# Fitting a nanobody to an ArsR-type helix-turn-helix protein

A largely helical surface that mixes small side chains with long, charged ones poses a double chemical problem. A binder must fit closely against alanine, serine and threonine, which offer little to grip, while compensating any polar groups it shields from water. The target here, an HTH arsR-type domain-containing protein, presents such a site.

Target sequence: MDIDAIHKALANPVRRQILQWLKEPQQHFIEQEHPLEMGVCCKLIDQKTGLSQSTVSAHLATLQRAGLVNTRRVGQWIFIQRNEEAIQAFLAQLNDGL

Starting nanobody sequence: QVQLVESGGGLVQAGGSLRLSCAASGRTDDIYAMGWFRRAPGKEREFVATIILLLERTFYTDSVKGRFTISRDHAKNTVSLQMNSLRPEDTAVYYCAAAEPEDVDDSEEGFDYWGQGTRVTVSA

Computed backbone of the complex, before any changes:
């Protein structure tokens, strides 16, 4: 776990908002045709932020590099899912070291 | 500290195909995106295609959608542009570009590193 990469990834309100939406995908992405247990399609995340596809992709790449989300490609679709194990480990380490 | 070297340019007749390649070297571990831009004679450089390396998400300018395909080869640290159904208006110098991760919440991503370009000429 790269603690500094996680702190840097979380130091952005757009990335924190994306993580919050991914915490409750059935509430925020109800229109998705694919099952939400696969993760949330990048295109729906683009639409919800209202930012360009390239900007959202840069944010998602930052979250993925920090290990905070997992990605899965199925054909032309890319699905994004919170990495709950990594997030829980990070929170535990903050609790012990702060 | 990243060097980009393009190859694969040349002369081709309209309707033909070319494959451009871009080899990245140096401190490439922090590159999150690579792409292709082009400059036609007398015009400004314009975006052609990009790939987000880790996600493998691709974007294309409208005029090349369905004709051009950007891809990466992890084993060779290269990005390629397959150009099919070429038209005379695709004539340009094509530049490879690469971007490092930066905070992008206030602006569009800029590309930090640029190749010297490879010439593509499409004859009628």
């Amino acid at each position: 776990m790269d603690i500094d990469a996680i702190h840097k990834a979380l130091a952005n309100p757009v990335r924190r908002q994306i993580l919050q939406w991914l915490k409750e995908p059935q509430q925020h992405f109800i229109e998705q045709e694919h099952p939400l247990e696969m993760g949330v399609c990048c295109k729906l995340i683009d639409q919800k932020t209202g930012l360009s596809q390239s900007t959202v992709s840069a944010h998602l790449a930052t979250l993925q590099r920090a290990g905070l989300v997992n990605t899965r490609r199925v054909g032309q679709w890319i699905f994004i899912q919170r990495n709950e194990e990594a997030i829980q480990a990070f929170l535990a380490q903050l609790n012990d070291g702060l | 500290q990243v060097q980009l070297v393009e190859s694969g340019g040349g002369l081709v007749q309209a309707g033909g195909s070319l494959r451009l390649s871009c080899a990245a070297s140096g401190r490439t571990d922090d590159i999150y995106a690579m792409g292709w831009f082009r400059r036609a004679p007398g015009k400004e450089r314009e975006f052609v295609a990009t790939i987000i390396l880790l996600l493998e998400r691709t974007f294309y300018t409208d005029s090349v959608k369905g004709r051009f395909t950007i891809s990466r080869d992890h084993a060779k640290n290269t990005v390629s542009l397959q150009m099919n159904s070429l038209r005379p208006e695709d004539t340009a110098v094509y530049y490879c570009a690469a971007a490092e991760p930066e905070d992008v919440d206030d602006s569009e991503e800029g590309f930090d590193y640029w190749g010297q370009g490879t010439r593509v000429t499409v004859s009628a």

All structures and outcomes here come from prediction, and none reflects a measured affinity. Residues are numbered sequentially along each chain, without an antibody numbering scheme. Each candidate alters the nanobody's binding loops (CDR1, CDR2 and CDR3) and is compared with the working design, the best one so far.

## CDR1 and CDR3 along the target's helices

The first candidate makes the substitution Tyr32→Ile in CDR1. The starting nanobody cannot be placed reliably on the target, so the tyrosine's contacts are unknown. The calculation favors the change, and it enters the working design. A defined complex emerges, with Ile32 against target Ala61. A compact aliphatic group may fit this small methyl side chain more easily than a phenol ring does.

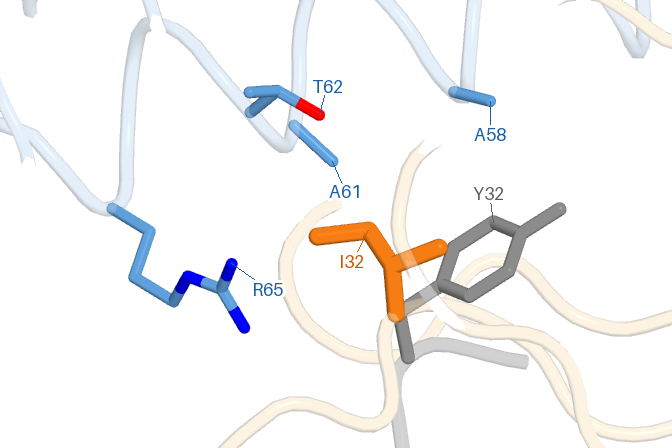
Binder Tyr32→Ile, with the old side chain gray, the new one orange, and target Ala58, Ala61, Thr62 and Arg65 blue. Dashes in these pictures mark polar contacts in a single prediction; the text goes by what most predictions agree on, which may be fewer bonds.

In CDR3, Glu102→Asp comes together with Asp103→Leu. Glu102 has no lasting partner, and Asp103 only grazes target Asn12 and Arg15. The pair is predicted to stabilize the complex, and both are carried forward. Asp102 hydrogen-bonds to target Asn12 and forms a salt bridge with target Arg15, while Leu103 makes no consistent contact. Elsewhere, the backbone of binder Ile31 gains a hydrogen bond to target Arg65, and binder Leu55 leaves target Leu60. The shorter acid plausibly places its carboxylate better, although this candidate alone cannot separate the substitutions.

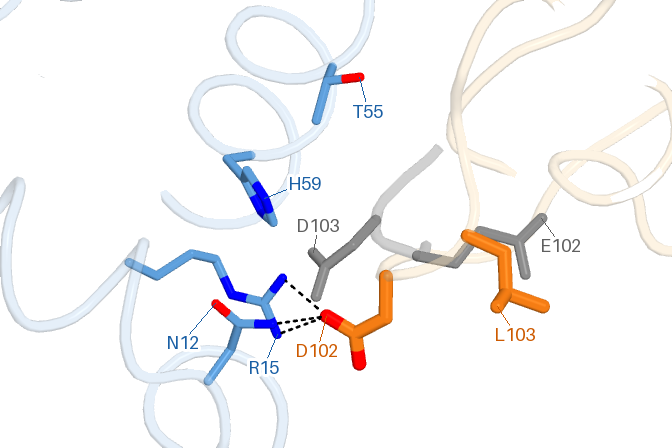
Binder Glu102→Asp and Asp103→Leu, with target Asn12, Arg15, Thr55 and His59.

Ile31→Arg in CDR1 is paired with Asp105→Thr in CDR3. Ile31 holds target Arg65 through its backbone, and Asp105 brushes target Ser54 and Thr55. This candidate is strongly disfavored by the calculation. Thr105 remains marginal, and Arg31 loses its hold on the target, whose Arg65 now meets binder Asp30 and Ile32. Repulsion between the arginines could contribute, but so could removing the acid at 105.

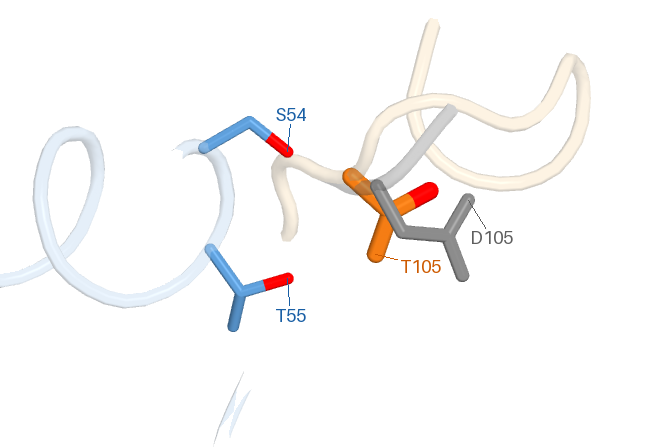
Binder Asp105→Thr beside target Ser54 and Thr55.

Ile31→Thr changes only the residue whose backbone bonds to target Arg65. It is predicted to destabilize the complex, so isoleucine stays. The hydrogen bond survives, as a main-chain interaction often can, and the contacts leave the result unexplained.

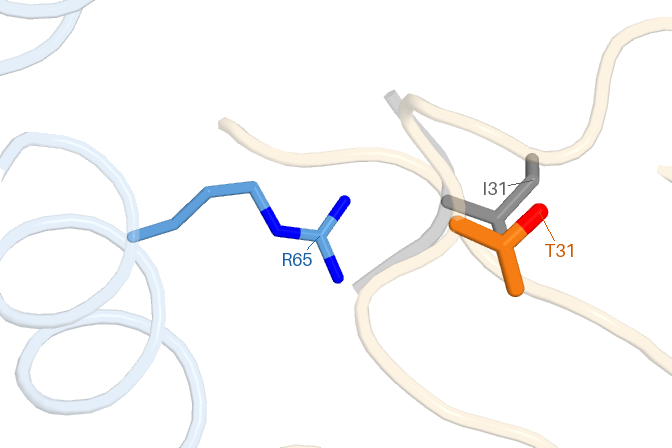
Binder Ile31→Thr beside target Arg65.

Ile32→Pro replaces a side chain that now rests on target Ala58, Ala61 and Thr62. The calculation disfavors it. Proline retains only Ala58, and the hydrogen bonds from binder Ile31 to target Arg65 and binder Asp102 to target Asn12 disappear. New contacts, including one from the backbone of binder Pro101 to target Arg15, suggest that the rigid ring shifts how the loops sit.

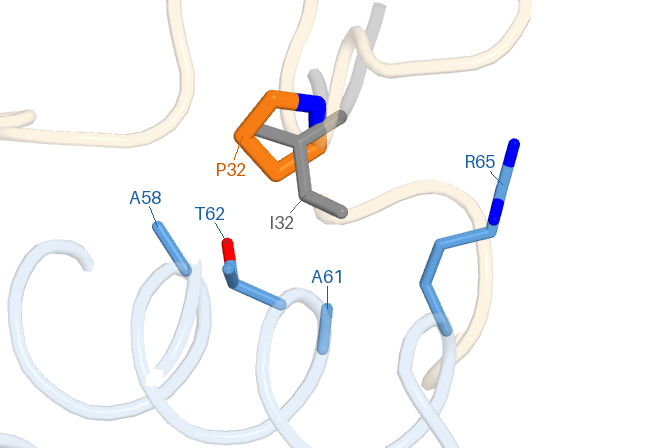
Binder Ile32→Pro with target Ala58, Ala61, Thr62 and Arg65.

Ile32→Leu offers an isomer to the same target patch of Ala58, Ala61 and Thr62. A large destabilization is predicted, and Ile32 remains. Leucine reaches only Ala61, while binder Pro101 loses target Thr62 and binder Asp102 loses its bond to target Asn12. Because the isomers are similarly hydrophobic, shape is the likely cause: isoleucine branches at the beta carbon, next to the backbone, and leucine one carbon farther out.

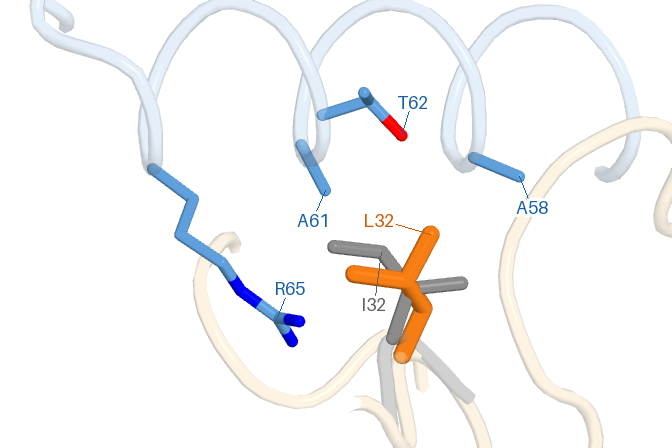
Binder Ile32→Leu with target Ala58, Ala61, Thr62 and Arg65.

Leu103→Asp restores the original residue at a CDR3 position where leucine has no regular target partner. The calculation is essentially indifferent, and the working design keeps Leu103. Aspartate finds no partner either. This reversal points to Glu102→Asp as the source of the earlier paired gain.

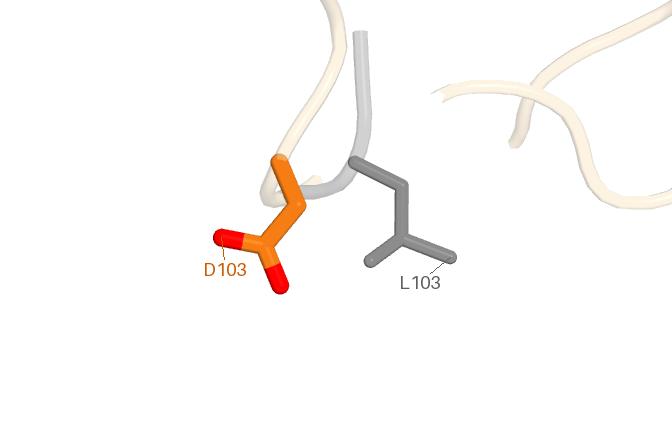
Binder Leu103→Asp, with no target residue near enough to be drawn.

## CDR2 where the target's helices meet its strands

Leu54→Thr shortens a binder side chain that lies against target Arg65. The substitution is heavily disfavored by the calculation. Thr54 hydrogen-bonds to target Gln64, but binder Ile32 leaves target Ala61, and target Arg65 trades its bond with binder Ile31 for a salt bridge with binder Asp30. Arginine has a hydrocarbon stem as well as a charged tip, and leucine probably covers it in a way that threonine cannot.

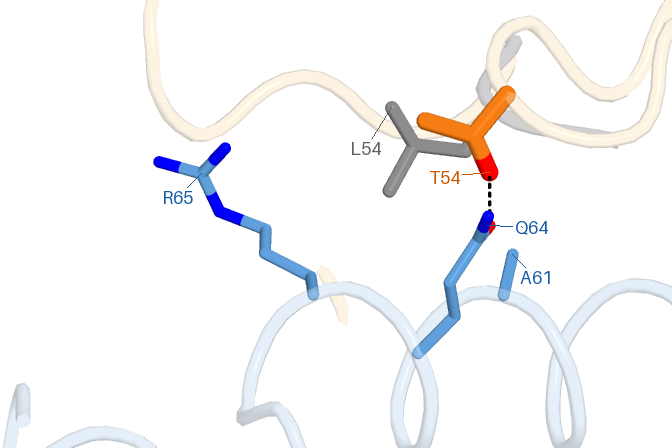
Binder Leu54→Thr near target Ala61, Gln64 and Arg65.

Next door, Leu55→Ile alters a residue that touches target Ser57, Ala61, Thr71 and Ile78 and bonds through its backbone to target Arg73. The complex is predicted to be less stable. Ile55 keeps that bond and contacts target Leu60 and Ala61, but no longer packs against the strand residues Thr71 and Ile78. Here leucine's more distant branch seems better suited to spanning helix and strand.

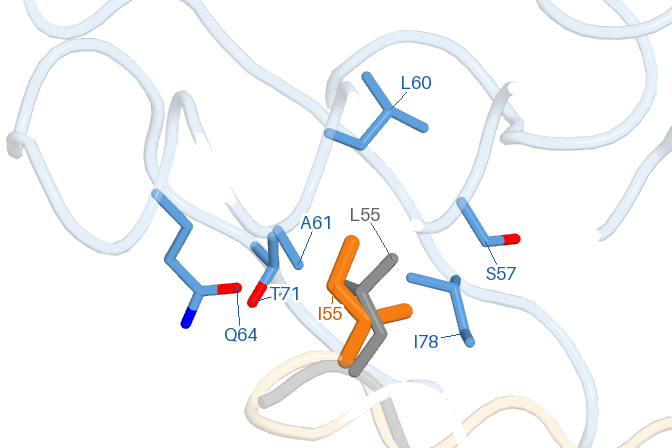
Binder Leu55→Ile among target Ser57, Leu60, Ala61, Thr71 and Ile78.

Glu56→Leu and Phe59→Tyr arrive together. Glu56 has only a glancing contact with target Arg73, whereas Phe59 lies across target Gln53, Ser54 and Ser57. The calculation strongly disfavors the pair. No reliable arrangement of the complex emerges, so there are no contacts to interpret. Losing an acid near arginine and crowding the interface with a hydroxyl are both possible causes.

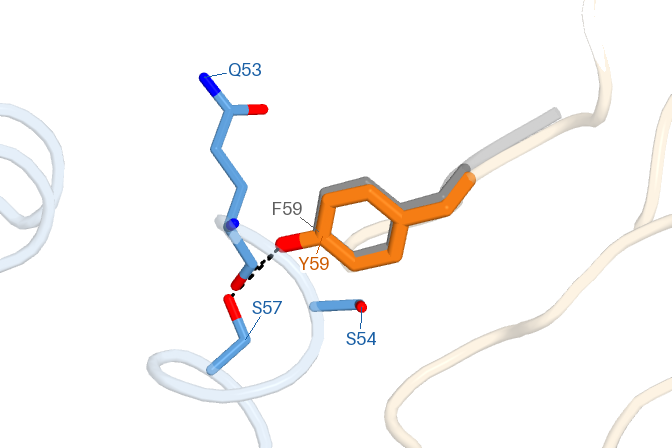
Binder Phe59→Tyr with target Gln53, Ser54 and Ser57.

Another candidate combines Leu53→Phe with Arg57→Leu. Leu53 has no persistent contact, but binder Arg57 forms a salt bridge with target Asp46 and a hydrogen bond with target Ser57. Together the substitutions are predicted to destabilize the complex greatly. Phe53 stays unengaged, and Leu57 exchanges both polar interactions for packing against target Ile78. Contacts also rearrange in CDR1 and CDR3. The missing charge pair is a likely cost, though the added ring may share the blame.

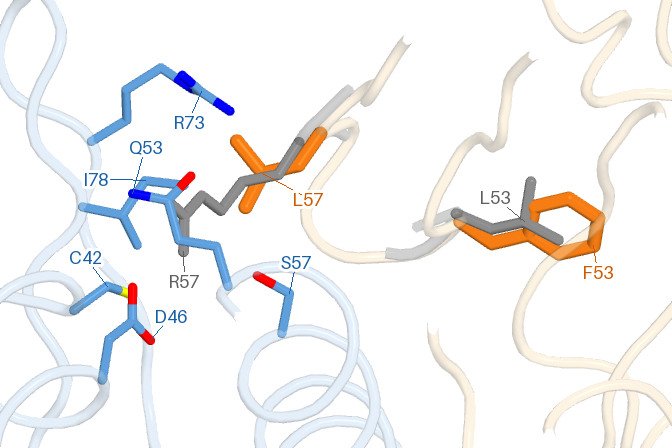
Binder Arg57→Leu and Leu53→Phe, with target Cys42, Asp46, Gln53, Ser57, Arg73 and Ile78.

Leu55→Ile returns alongside Asp106→Phe in CDR3. Leu55 spans the target's helix and strands, and Asp106 hydrogen-bonds to target Ser54. This combination is sharply disfavored by the calculation. Ile55 touches target Ser57 and Leu60 without the backbone bond to target Arg73, while Phe106 merely leans on Ser54. Binder Ile32, Pro101 and Asp102 also lose contacts. Since Leu55→Ile alone is less damaging, replacing the serine's polar partner probably adds to the penalty.

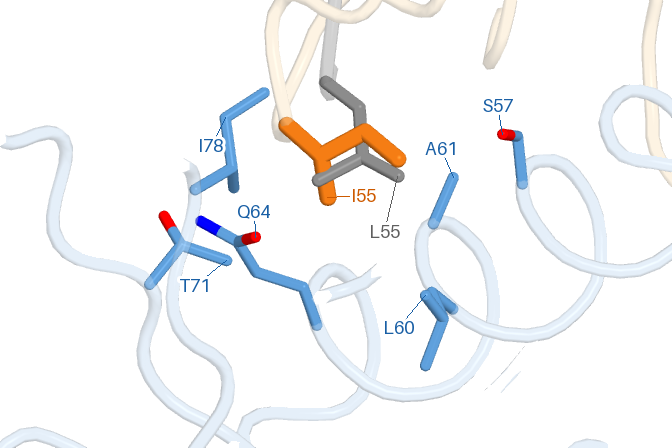
Binder Leu55→Ile with target Ser57, Leu60, Ala61, Gln64, Thr71 and Ile78.

## Around target Arg15 and the helix from Ser54 to Arg65

Asp102→Tyr replaces the CDR3 acid that engages target Asn12 and Arg15. The predicted result is a much less stable complex. Tyrosine only skims Arg15, and binder Val104 loses its backbone hydrogen bond to target Thr55. A new salt bridge between binder Asp30 and target Arg65 does not compensate. With glutamate also faring less well, position 102 appears to need both negative charge and short reach.

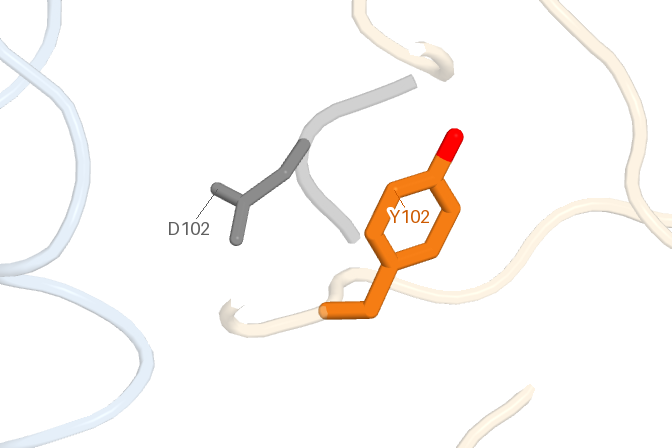
Binder Asp102→Tyr, with the old binder laid onto the new pose and no target residue near enough to be drawn.

Val104→Tyr enlarges a CDR3 residue that touches target Ala58 and bonds through its backbone to target Thr55. Predicted stability is about the same, so valine is retained. The ring preserves both interactions and adds packing against target Ser54 and Thr55. Broader contact alone evidently does not guarantee a gain.

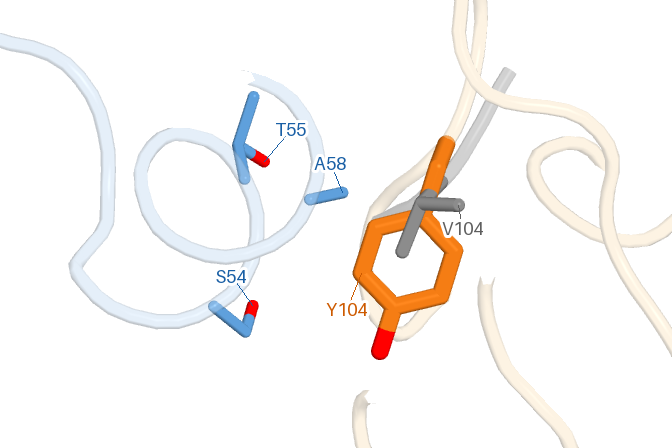
Binder Val104→Tyr with target Ser54, Thr55 and Ala58.

Val104→Phe starts from the same valine, held against target Thr55 and Ala58. It is favored by the calculation and joins the working design. Like tyrosine, phenylalanine covers target Ser54, Thr55 and Ala58 and keeps the backbone bond, so the contacts do not distinguish the two rings. Perhaps both gain from packing, but tyrosine pays for partly removing its hydroxyl from water.

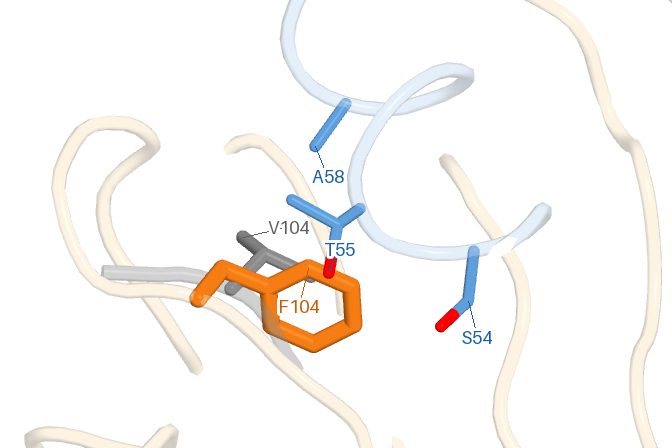
Binder Val104→Phe with target Ser54, Thr55 and Ala58.

Ile32→Val trims the CDR1 side chain, which in this working design meets target Ala58 and Ala61. The calculation shows no clear preference, and isoleucine stays. Valine contacts only Ala58, and binder Ile31 loses its bond to target Arg65, so neither lost interaction seems essential here. Valine shares isoleucine's beta branch, which may explain why it is tolerated where leucine and proline are not.

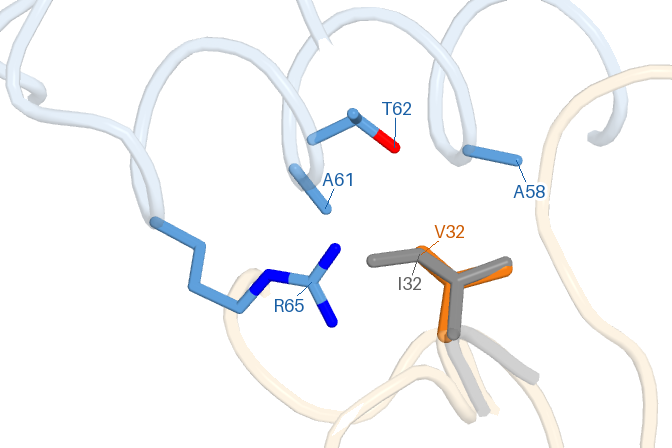
Binder Ile32→Val with target Ala58, Ala61, Thr62 and Arg65.

Leu54→Thr is combined with Asp106→Tyr, changing the residues that rest on target Arg65 and hydrogen-bond to target Ser54, respectively. The candidate is strongly disfavored by the calculation. The nanobody can no longer be positioned with confidence. Leu54→Thr is already costly by itself in an earlier working design, so the tyrosine's share is unknown.

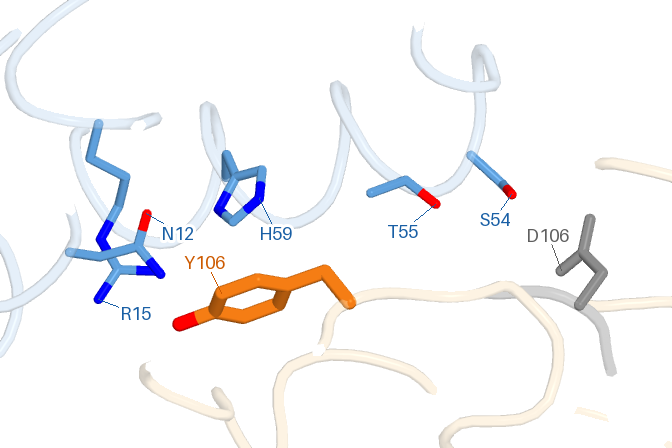
Binder Asp106→Tyr, with the variant laid onto the earlier design's pose beside target Asn12, Arg15, Ser54, Thr55 and His59.

## The interface as a whole

The best design carries Tyr32→Ile, Glu102→Asp, Asp103→Leu and Val104→Phe. The calculation strongly favors it over the starting nanobody, although confidence in its modelled interface is only moderate.

Its sequence is: QVQLVESGGGLVQAGGSLRLSCAASGRTDDIIAMGWFRRAPGKEREFVATIILLLERTFYTDSVKGRFTISRDHAKNTVSLQMNSLRPEDTAVYYCAAAEPDLFDDSEEGFDYWGQGTRVTVSA

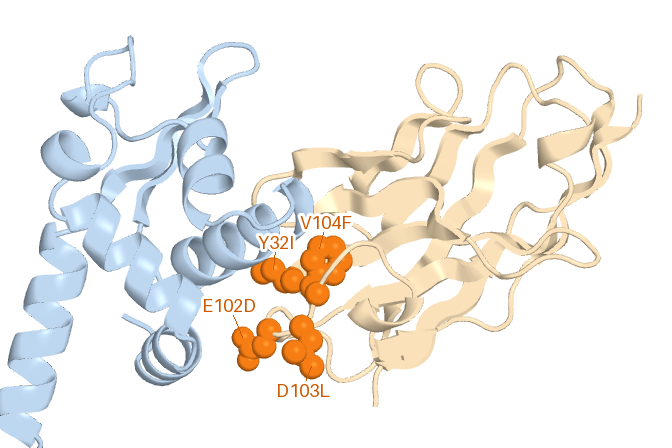
The whole complex, with the target pale blue, the binder pale orange and side chains that differ from the start as orange spheres.

The predictions favor a binder that covers the target helix from Gln53 to Arg65 with well-fitted nonpolar groups. These are a beta-branched isoleucine or valine at binder position 32, leucine at 54 against target Arg65, leucine at 55 between helix and strand, and phenylalanine at 104 over target Ser54, Thr55 and Ala58. Binder Ile52, Phe59 and Pro101 extend this surface, though their individual contributions are untested.

Around that patch, the predictions favor matched polar partners. The clearest is binder Asp102 facing target Asn12 and Arg15. Binder Arg57 with target Asp46 and binder Asp106 with target Ser54 also look worth keeping, on the weaker evidence of paired substitutions. Binder position 31 fares best with isoleucine, while 103 accepts either leucine or aspartate.

The calculation argues against proline, leucine or tyrosine at binder position 32, threonine at 31 or 54, isoleucine at 55, and ring or aliphatic replacements for the charged anchors. On this surface, even exchanging leucine and isoleucine can lower predicted stability, so a side chain's shape deserves as much attention as its polarity.